User: The target is the C-terminal domain of a probable glutathione S-transferase from Nicotiana tabacum.

Target sequence: DPYDRALARFWSKFLGDKVAAVVNTFFRKGEEQEKGKEEVYEMLKVLDNELKDKKFFVGDKFGFADIAANLVGFWLGVFEEGYGVVLVTSEKFPNFSRWRDEYINCSQVKESLPSRDELLAFFRARF

Starting nanobody, numbered sequentially: QVQLAETGGGLVQPGGARTLSCAASESISRFLAVGWYRQAPGKPRELVAEIIIFGFIRYGDSLKGRFTISRDNAANTVNLQMNNLAPEDTALYYCNAVSFPRGRIRSYWGQGTQVTVSS

Predicted complex (target, then binder):
Amino acid sequence: DPYDRALARFWSKFLGDKVAAVVNTFFRKGEEQEKGKEEVYEMLKVLDNELKDKKFFVGDKFGFADIAANLVGFWLGVFEEGYGVVLVTSEKFPNFSRWRDEYINCSQVKESLPSRDELLAFFRARF
Amino acid sequence: QVQLAETGGGLVQPGGARTLSCAASESISRFLAVGWYRQAPGKPRELVAEIIIFGFIRYGDSLKGRFTISRDNAANTVNLQMNNLAPEDTALYYCNAVSFPRGRIRSYWGQGTQVTVSS
Repeated sequence: DPYDRALARFWSKFLGDKVAAVVNTFFRKGEEQEKGKEEVYEMLKVLDNELKDKKFFVGDKFGFADIAANLVGFWLGVFEEGYGVVLVTSEKFPNFSRWRDEYINCSQVKESLPSRDELLAFFRARF
Repeated sequence: QVQLAETGGGLVQPGGARTLSCAASESISRFLAVGWYRQAPGKPRELVAEIIIFGFIRYGDSLKGRFTISRDNAANTVNLQMNNLAPEDTALYYCNAVSFPRGRIRSYWGQGTQVTVSS
């Protein structure tokens, strides 16, 4: 579906542009970290608004746009747990939080990713 | 199974330069980490440089200024530029990749390429 692919390209670009902010939030200190947190907060506001009254980015079904959101659907949570930075609450981002719960429980995601314990060990050995 | 092939080793004079290349059988953009380790005779294997998911780069102690790691996604290689080589850099250099086939973290090693620095 051309619309679904166009949507996936848009969100992939949007999220790709935010990778540096995510990195700064969890792996820098001081001003860089605080600026990263602000940028991640604004990113989450945009995503939360988009997901209002939607189960997934396209609508009722898990699609390519959701696959493109792996950074925030999976990795953001790994980093929050590993580094003790709490960014996402259901009070601040209810639609995103609901979406992330659906994302994590999708069989396509669960079957392809390593356990959080293995990933936390991997990052702790390096950082 | 990920297969890694190192090239670029050999004999080099002190002060010289050399580039090592590691070709991977799978896309290097999908690895959690990919990079270079080395082992000199009688010493443990040690990190030289690695590129980690999301673009983090780690270098071994005192190597950052002389050694530079990069990746070439089109060629599917991870390259190590070594400058101002000294006899203490003599070692067998190994390519290493970390991936997660079927959801399990796995580490893969090449067979190594010898770099020998001598006058």

Reply: All structures and binding effects here are model predictions, so experiments might show otherwise.

User: If we make V98→Y/I105→V, does the binder hold the target any differently?

Reply: Yes, it is predicted to hold better, and this mutant becomes the incumbent. In CDR3, Y98 keeps the contact with target F122. V105 gives up target P114 and L119 but gains a backbone hydrogen bond to E118, while binder G103 pairs backbones with target S115. The loop may sit better, though neither swap is isolated.

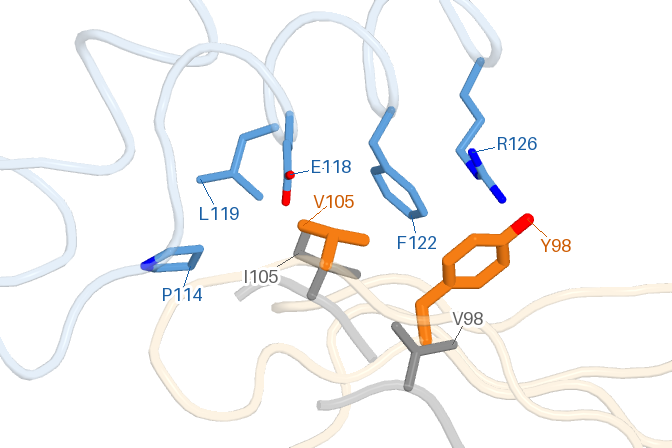
V98→Y/I105→V near target E118 and F122, with old side chains gray, new ones orange and target residues blue. The close-ups each come from a single predicted structure, whose polar contacts are dashed; the discussion ignores those that don't recur across predictions.

User: Does R104→F/V105→R push affinity up or down?

Reply: Sharply down, by prediction. Binder R104 loses its salt bridge to target E118, which phenylalanine cannot replace, and R105 finds no steady partner. The backbone bond to target S115 also goes, suggesting that CDR3 comes loose.

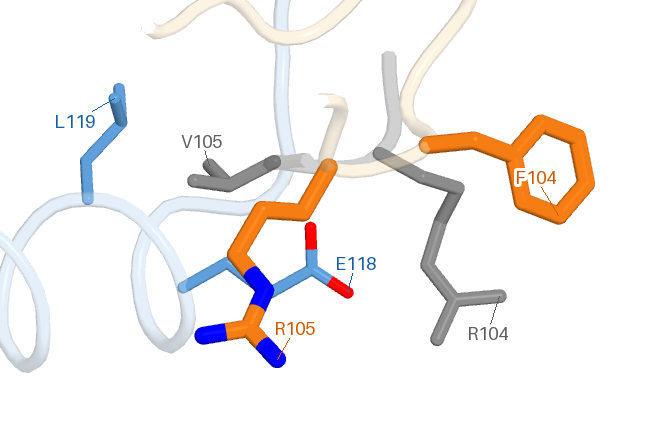
R104→F/V105→R beside target E118 and L119.

User: Would F54→G/F100→I be a step backward?

Reply: Yes, predicted binding worsens greatly. F54 in CDR2 fills a hydrophobic pocket of target V19, L71, W75 and F79, whereas glycine only grazes A20 and V23. I100 keeps target P114 and adds W75, so the emptied pocket is the likelier cause.

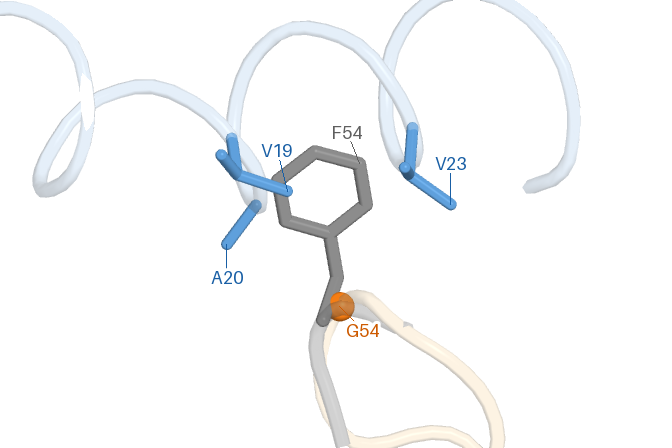
F54→G near target V19, A20 and V23, with the old binder laid onto the new pose.

User: Is A33→P/Y98→D/G103→L a gain, a loss or neutral?

Reply: A large predicted loss, with no reliable placement of the binder. A33 in CDR1 and Y98 both touch target F122 in the incumbent, and G103 bonds to S115. Proline may distort the backbone and aspartate may suit that ring poorly, but the cause is unresolved.

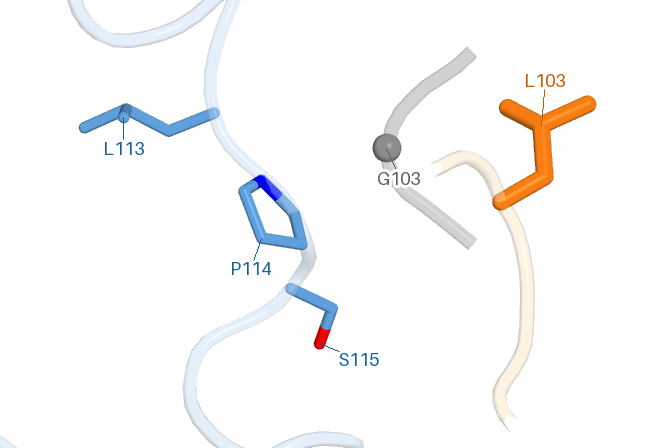
G103→L beside target L113, P114 and S115.

User: With F54→Y/V105→Y, does the grip change?

Reply: Yes, the modelled grip weakens. Y54 loses target F79, perhaps because its hydroxyl fits the oily pocket badly. Y105 reaches target F122 but drops the backbone bond to E118, and binder R104 loses its salt bridge.

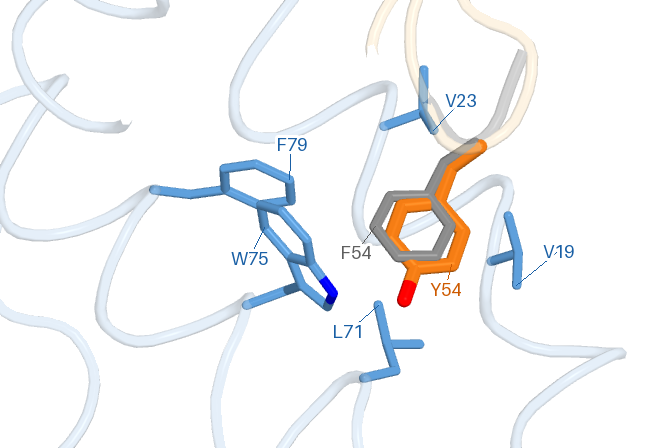
F54→Y among target V19, L71, W75 and F79.

User: Which way does L32→H/F100→M move affinity?

Reply: Far down in the prediction, and no trustworthy pose emerges. L32 in CDR1 normally nestles among target W75, L119, F122 and F123, while F100 rests on P114. Polar histidine plausibly suits that greasy patch poorly, though methionine may contribute.

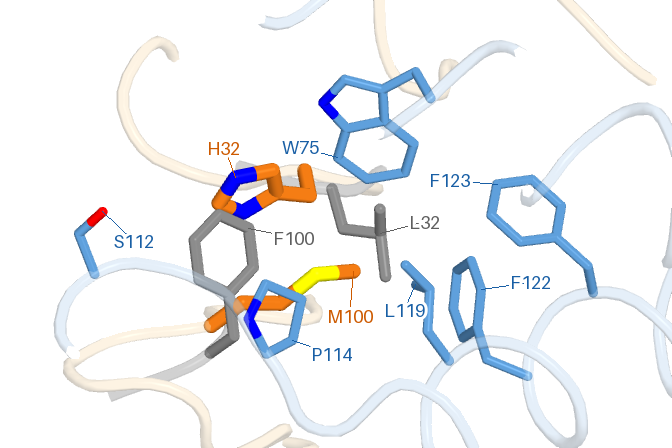
L32→H/F100→M near target W75, P114, L119 and F122.

User: Is F56→P/G103→K/R104→H a setback?

Reply: No, a predicted step forward, making it the new incumbent. P56 retains target V23 and F27. K103 keeps the S115 backbone bond, lies along target E111 and L113, and hydrogen bonds to the K110 backbone. H104 replaces the salt bridge to target E118 with a hydrogen bond. Lysine's reach may help, but the three swaps share the credit.

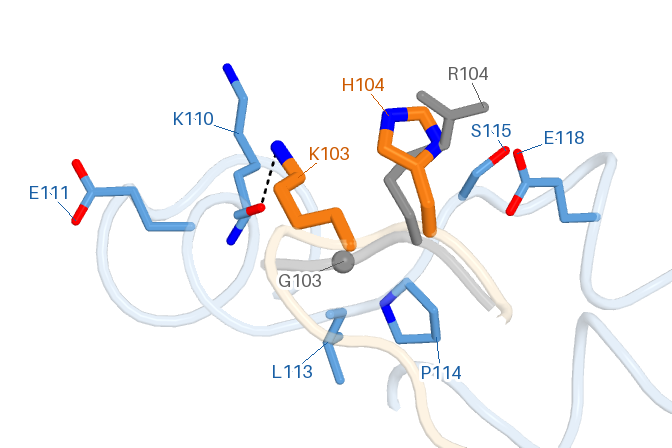
G103→K/R104→H near target K110, E111, S115 and E118.

User: How would you label R30→D/I57→L/Y98→V?

Reply: A predicted loss. Binder positions 30 and 57 have no steady target contact before or after. V98 still meets target F122, while binder L32 loses F123 and I52 shifts off R126. The smaller side chain may loosen packing, but the contacts give no clear answer.

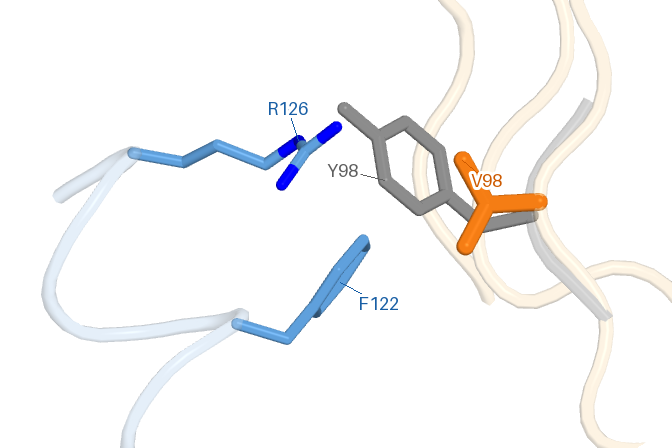
Y98→V beside target F122 and R126.

User: Does A33→S/P101→I alter the binder's hold?

Reply: Yes, it is expected to hold less well. S33 still touches target F122, and CDR3 position 101 remains without a steady partner. Binder L32 loses target F123. A hydroxyl against the ring, or a loop loosened by removing proline, could be responsible.

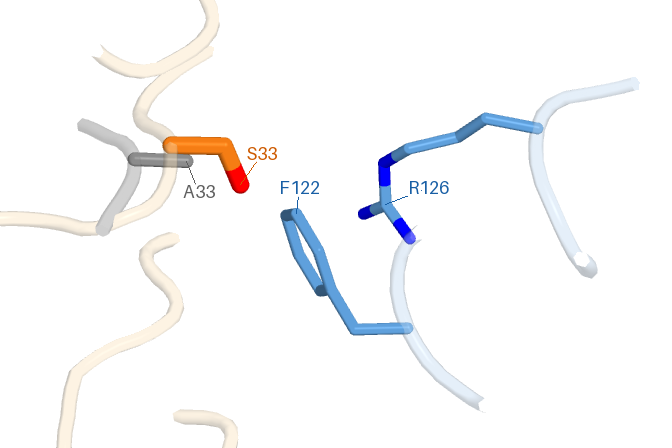
A33→S beside target F122 and R126.

User: Up or down for L32→H/A33→V/K103→A?

Reply: Steeply down, as computed. H32 keeps only target W75 of leucine's four partners, and V33 stays on F122. A103 loses lysine's hydrogen bonds and merely brushes target S115 and E118. Two anchors probably weaken together.

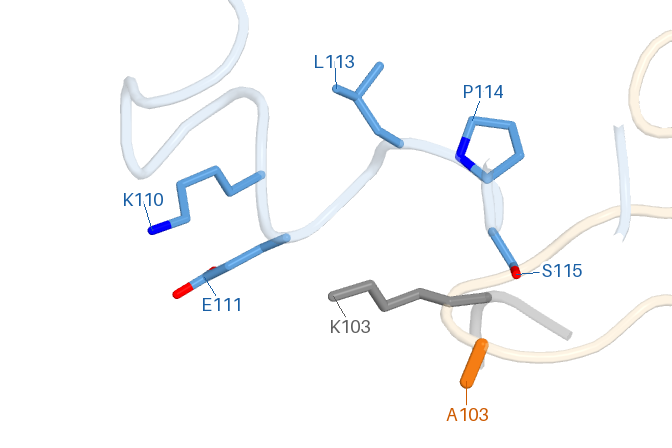
K103→A near target K110, E111, L113 and S115.

User: Would E50→I/R58→I set the binder back?

Reply: Yes, predicted binding falls a long way. In CDR2, I50 cannot keep glutamate's salt bridge to target R126, and I58 moves from R126 to F127. Removing the like charge of binder R58 might seem helpful, but apparently cannot offset losing the acidic partner.

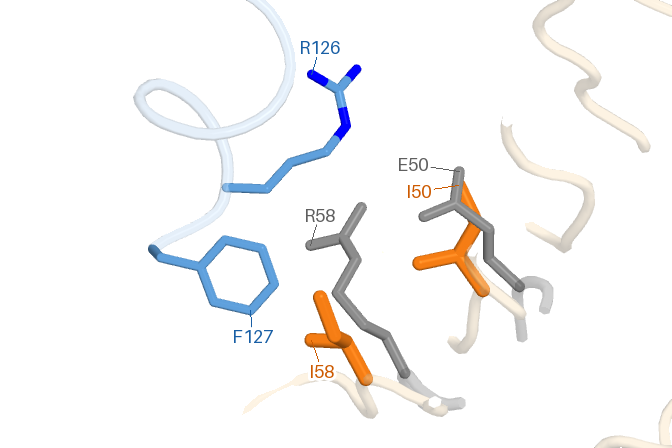
E50→I/R58→I beside target R126 and F127.

User: Gain, loss or neutral for P56→W/F100→A?

Reply: A modelled loss. W56 touches the same target V23 and F27 as proline, so its bulk finds no new partner. A100 still meets target P114, presumably covering less of it, and binder L32 and K103 lose F123 and L113 respectively.

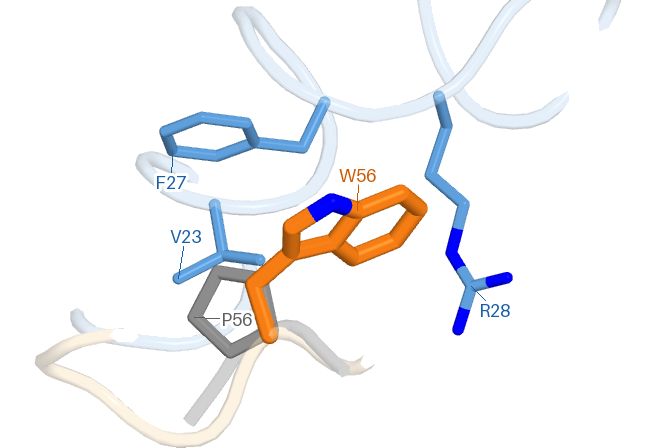
P56→W near target V23, F27 and R28.

User: Does P56→D/Y98→N/K103→L hold on any differently?

Reply: Yes, its predicted hold is weaker. D56 adds a salt bridge to target R28, and N98 stays on F122. L103 lies along target E111, S112 and L113 but loses both hydrogen bonds. Those bonds and the aromatic ring at 98 may outweigh the new charge pair.

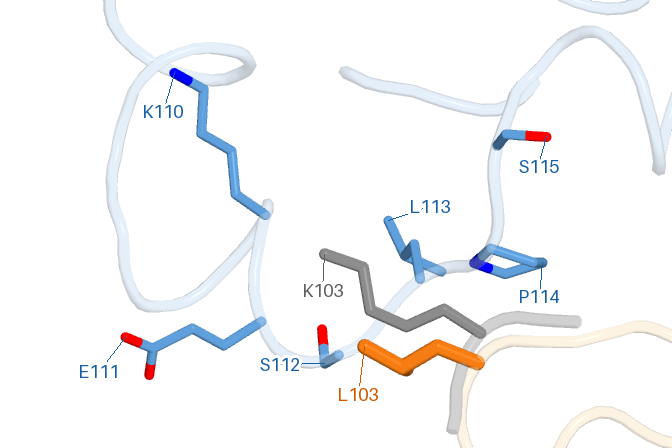
K103→L along target K110 to S115.

User: What is your view of affinity with F54→G/Y98→F/K103→R?

Reply: It is predicted to drop heavily. F98 keeps target F122 and adds R126, while R103 preserves lysine's contacts and adds a hydrogen bond to the L113 backbone. G54 vacates the pocket and only skims target V23, which probably dominates.

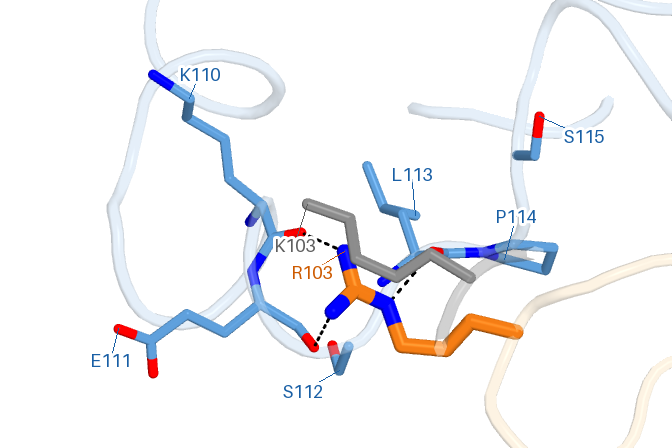
K103→R near target K110, E111, L113 and S115.

User: Is L32→M/F54→I/F100→V a step back?

Reply: Yes, computed binding worsens. M32 loses target W75 and F123, I54 loses V19 and L71, and V100 stays on P114. All three remain hydrophobic, so shape seems to matter as well as oiliness.

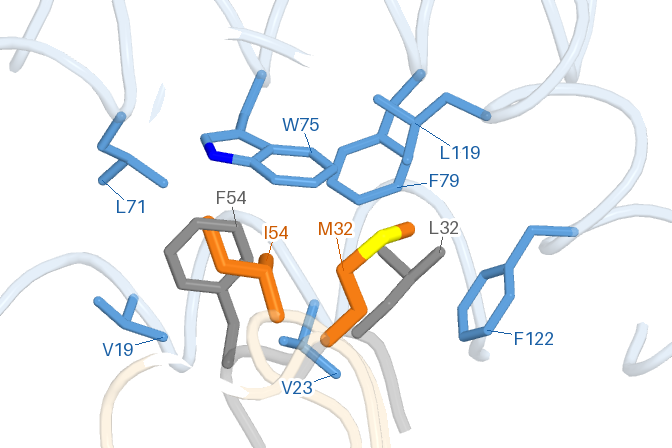
L32→M/F54→I near target V19, L71, W75 and F122.

User: Which label fits E50→Q/I52→F?

Reply: Loss, according to the prediction. F52 in CDR2 extends from target R126 to F122 and F127, but neutral Q50 hardly reaches R126. Again, extra packing seems a poor substitute for the salt bridge.

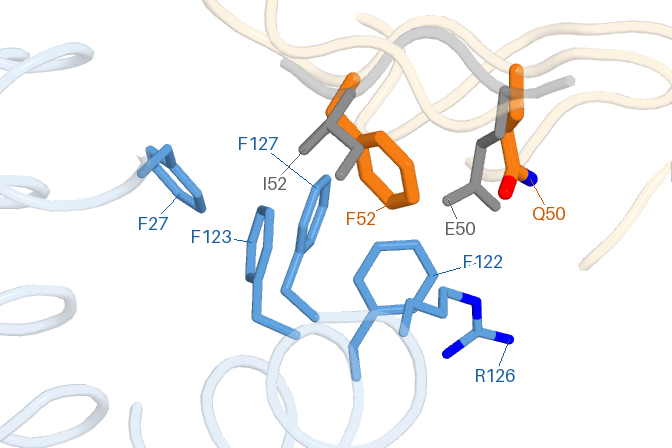
E50→Q/I52→F near target F122, R126 and F127.

User: If we try L32→Y/Y98→V, does the hold change?

Reply: Yes, it is predicted to slacken. Y32 trades target F123 for P114, and V98 remains on F122. Binder I52 leaves target R126, as in the earlier Y98→V mutant, so the tyrosine at 32 need not be the cause.

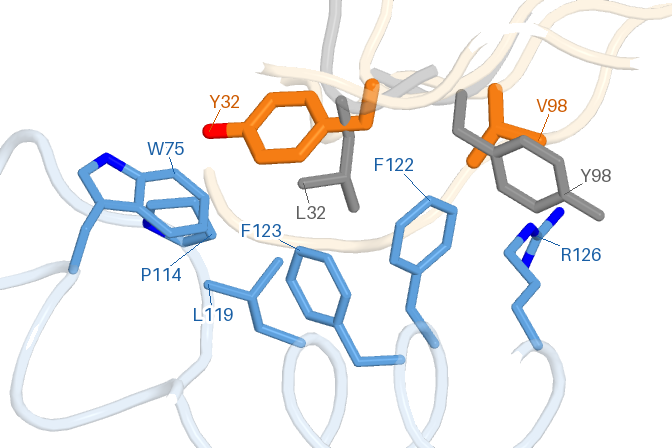
L32→Y/Y98→V near target P114, F122 and F123.

User: Does F100→I/K103→G/V105→L raise or lower affinity?

Reply: It lowers predicted affinity. I100 adds target L119 and L105 adds F122. G103 keeps the S115 backbone bond but gives up target K110, E111 and L113, which may cost more than the added packing returns.

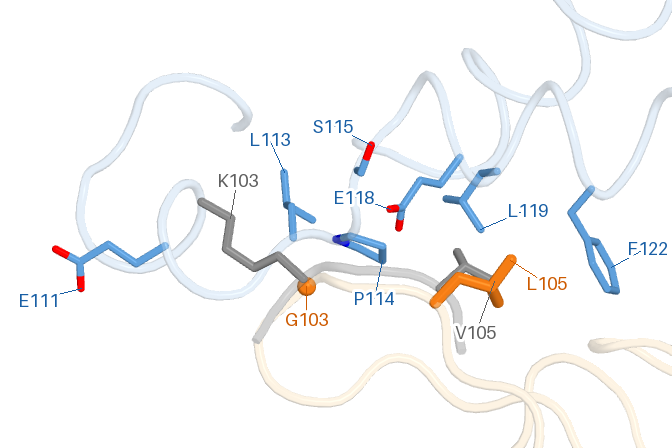
K103→G/V105→L near target E111, S115, E118 and F122.

User: Which design is best overall, and what does this target want?

Reply: The incumbent, carrying F56→P/V98→Y/G103→K/R104→H/I105→V, is predicted to bind far better than the start, with a confidently modelled interface.

Its sequence: QVQLAETGGGLVQPGGARTLSCAASESISRFLAVGWYRQAPGKPRELVAEIIIFGPIRYGDSLKGRFTISRDNAANTVNLQMNNLAPEDTALYYCNAYSFPRKHVRSYWGQGTQVTVSS

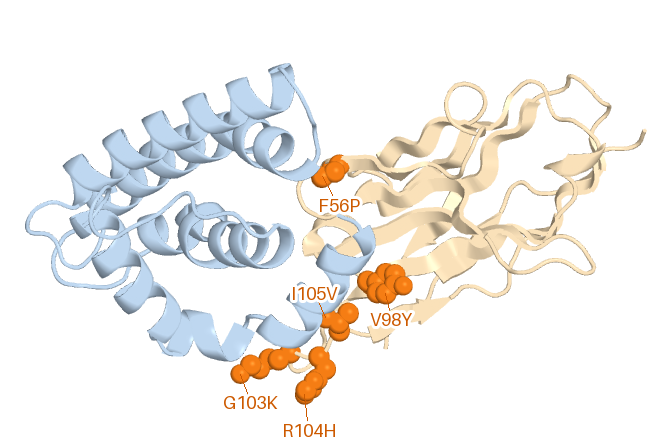
The final complex, with the target pale blue, the binder pale orange and side chains changed from the start as orange spheres.

The predictions favor a closely fitted hydrophobic core. Binder F54 fills the pocket of target V19, L71, W75 and F79, while binder L32 and I53 cover W75 and F123. Small A33 and aromatic Y98 meet target F122, F100 rests on P114, and compact P56 suffices against V23 and F27.

Around that core, they favor an acid at binder position 50 for target R126, a long basic side chain at 103 reaching the K110 backbone, and a hydrogen bond donor at 104 for E118. Backbone bonds from binder 103 and V105 to target S115 and E118 appear to secure CDR3.

They disfavor shrinking F54 or adding a hydroxyl to it, putting histidine at 32, neutralizing E50, and trading CDR3's hydrogen bonds for bulk. Since every mutant combines swaps, these preferences for individual positions remain inferences.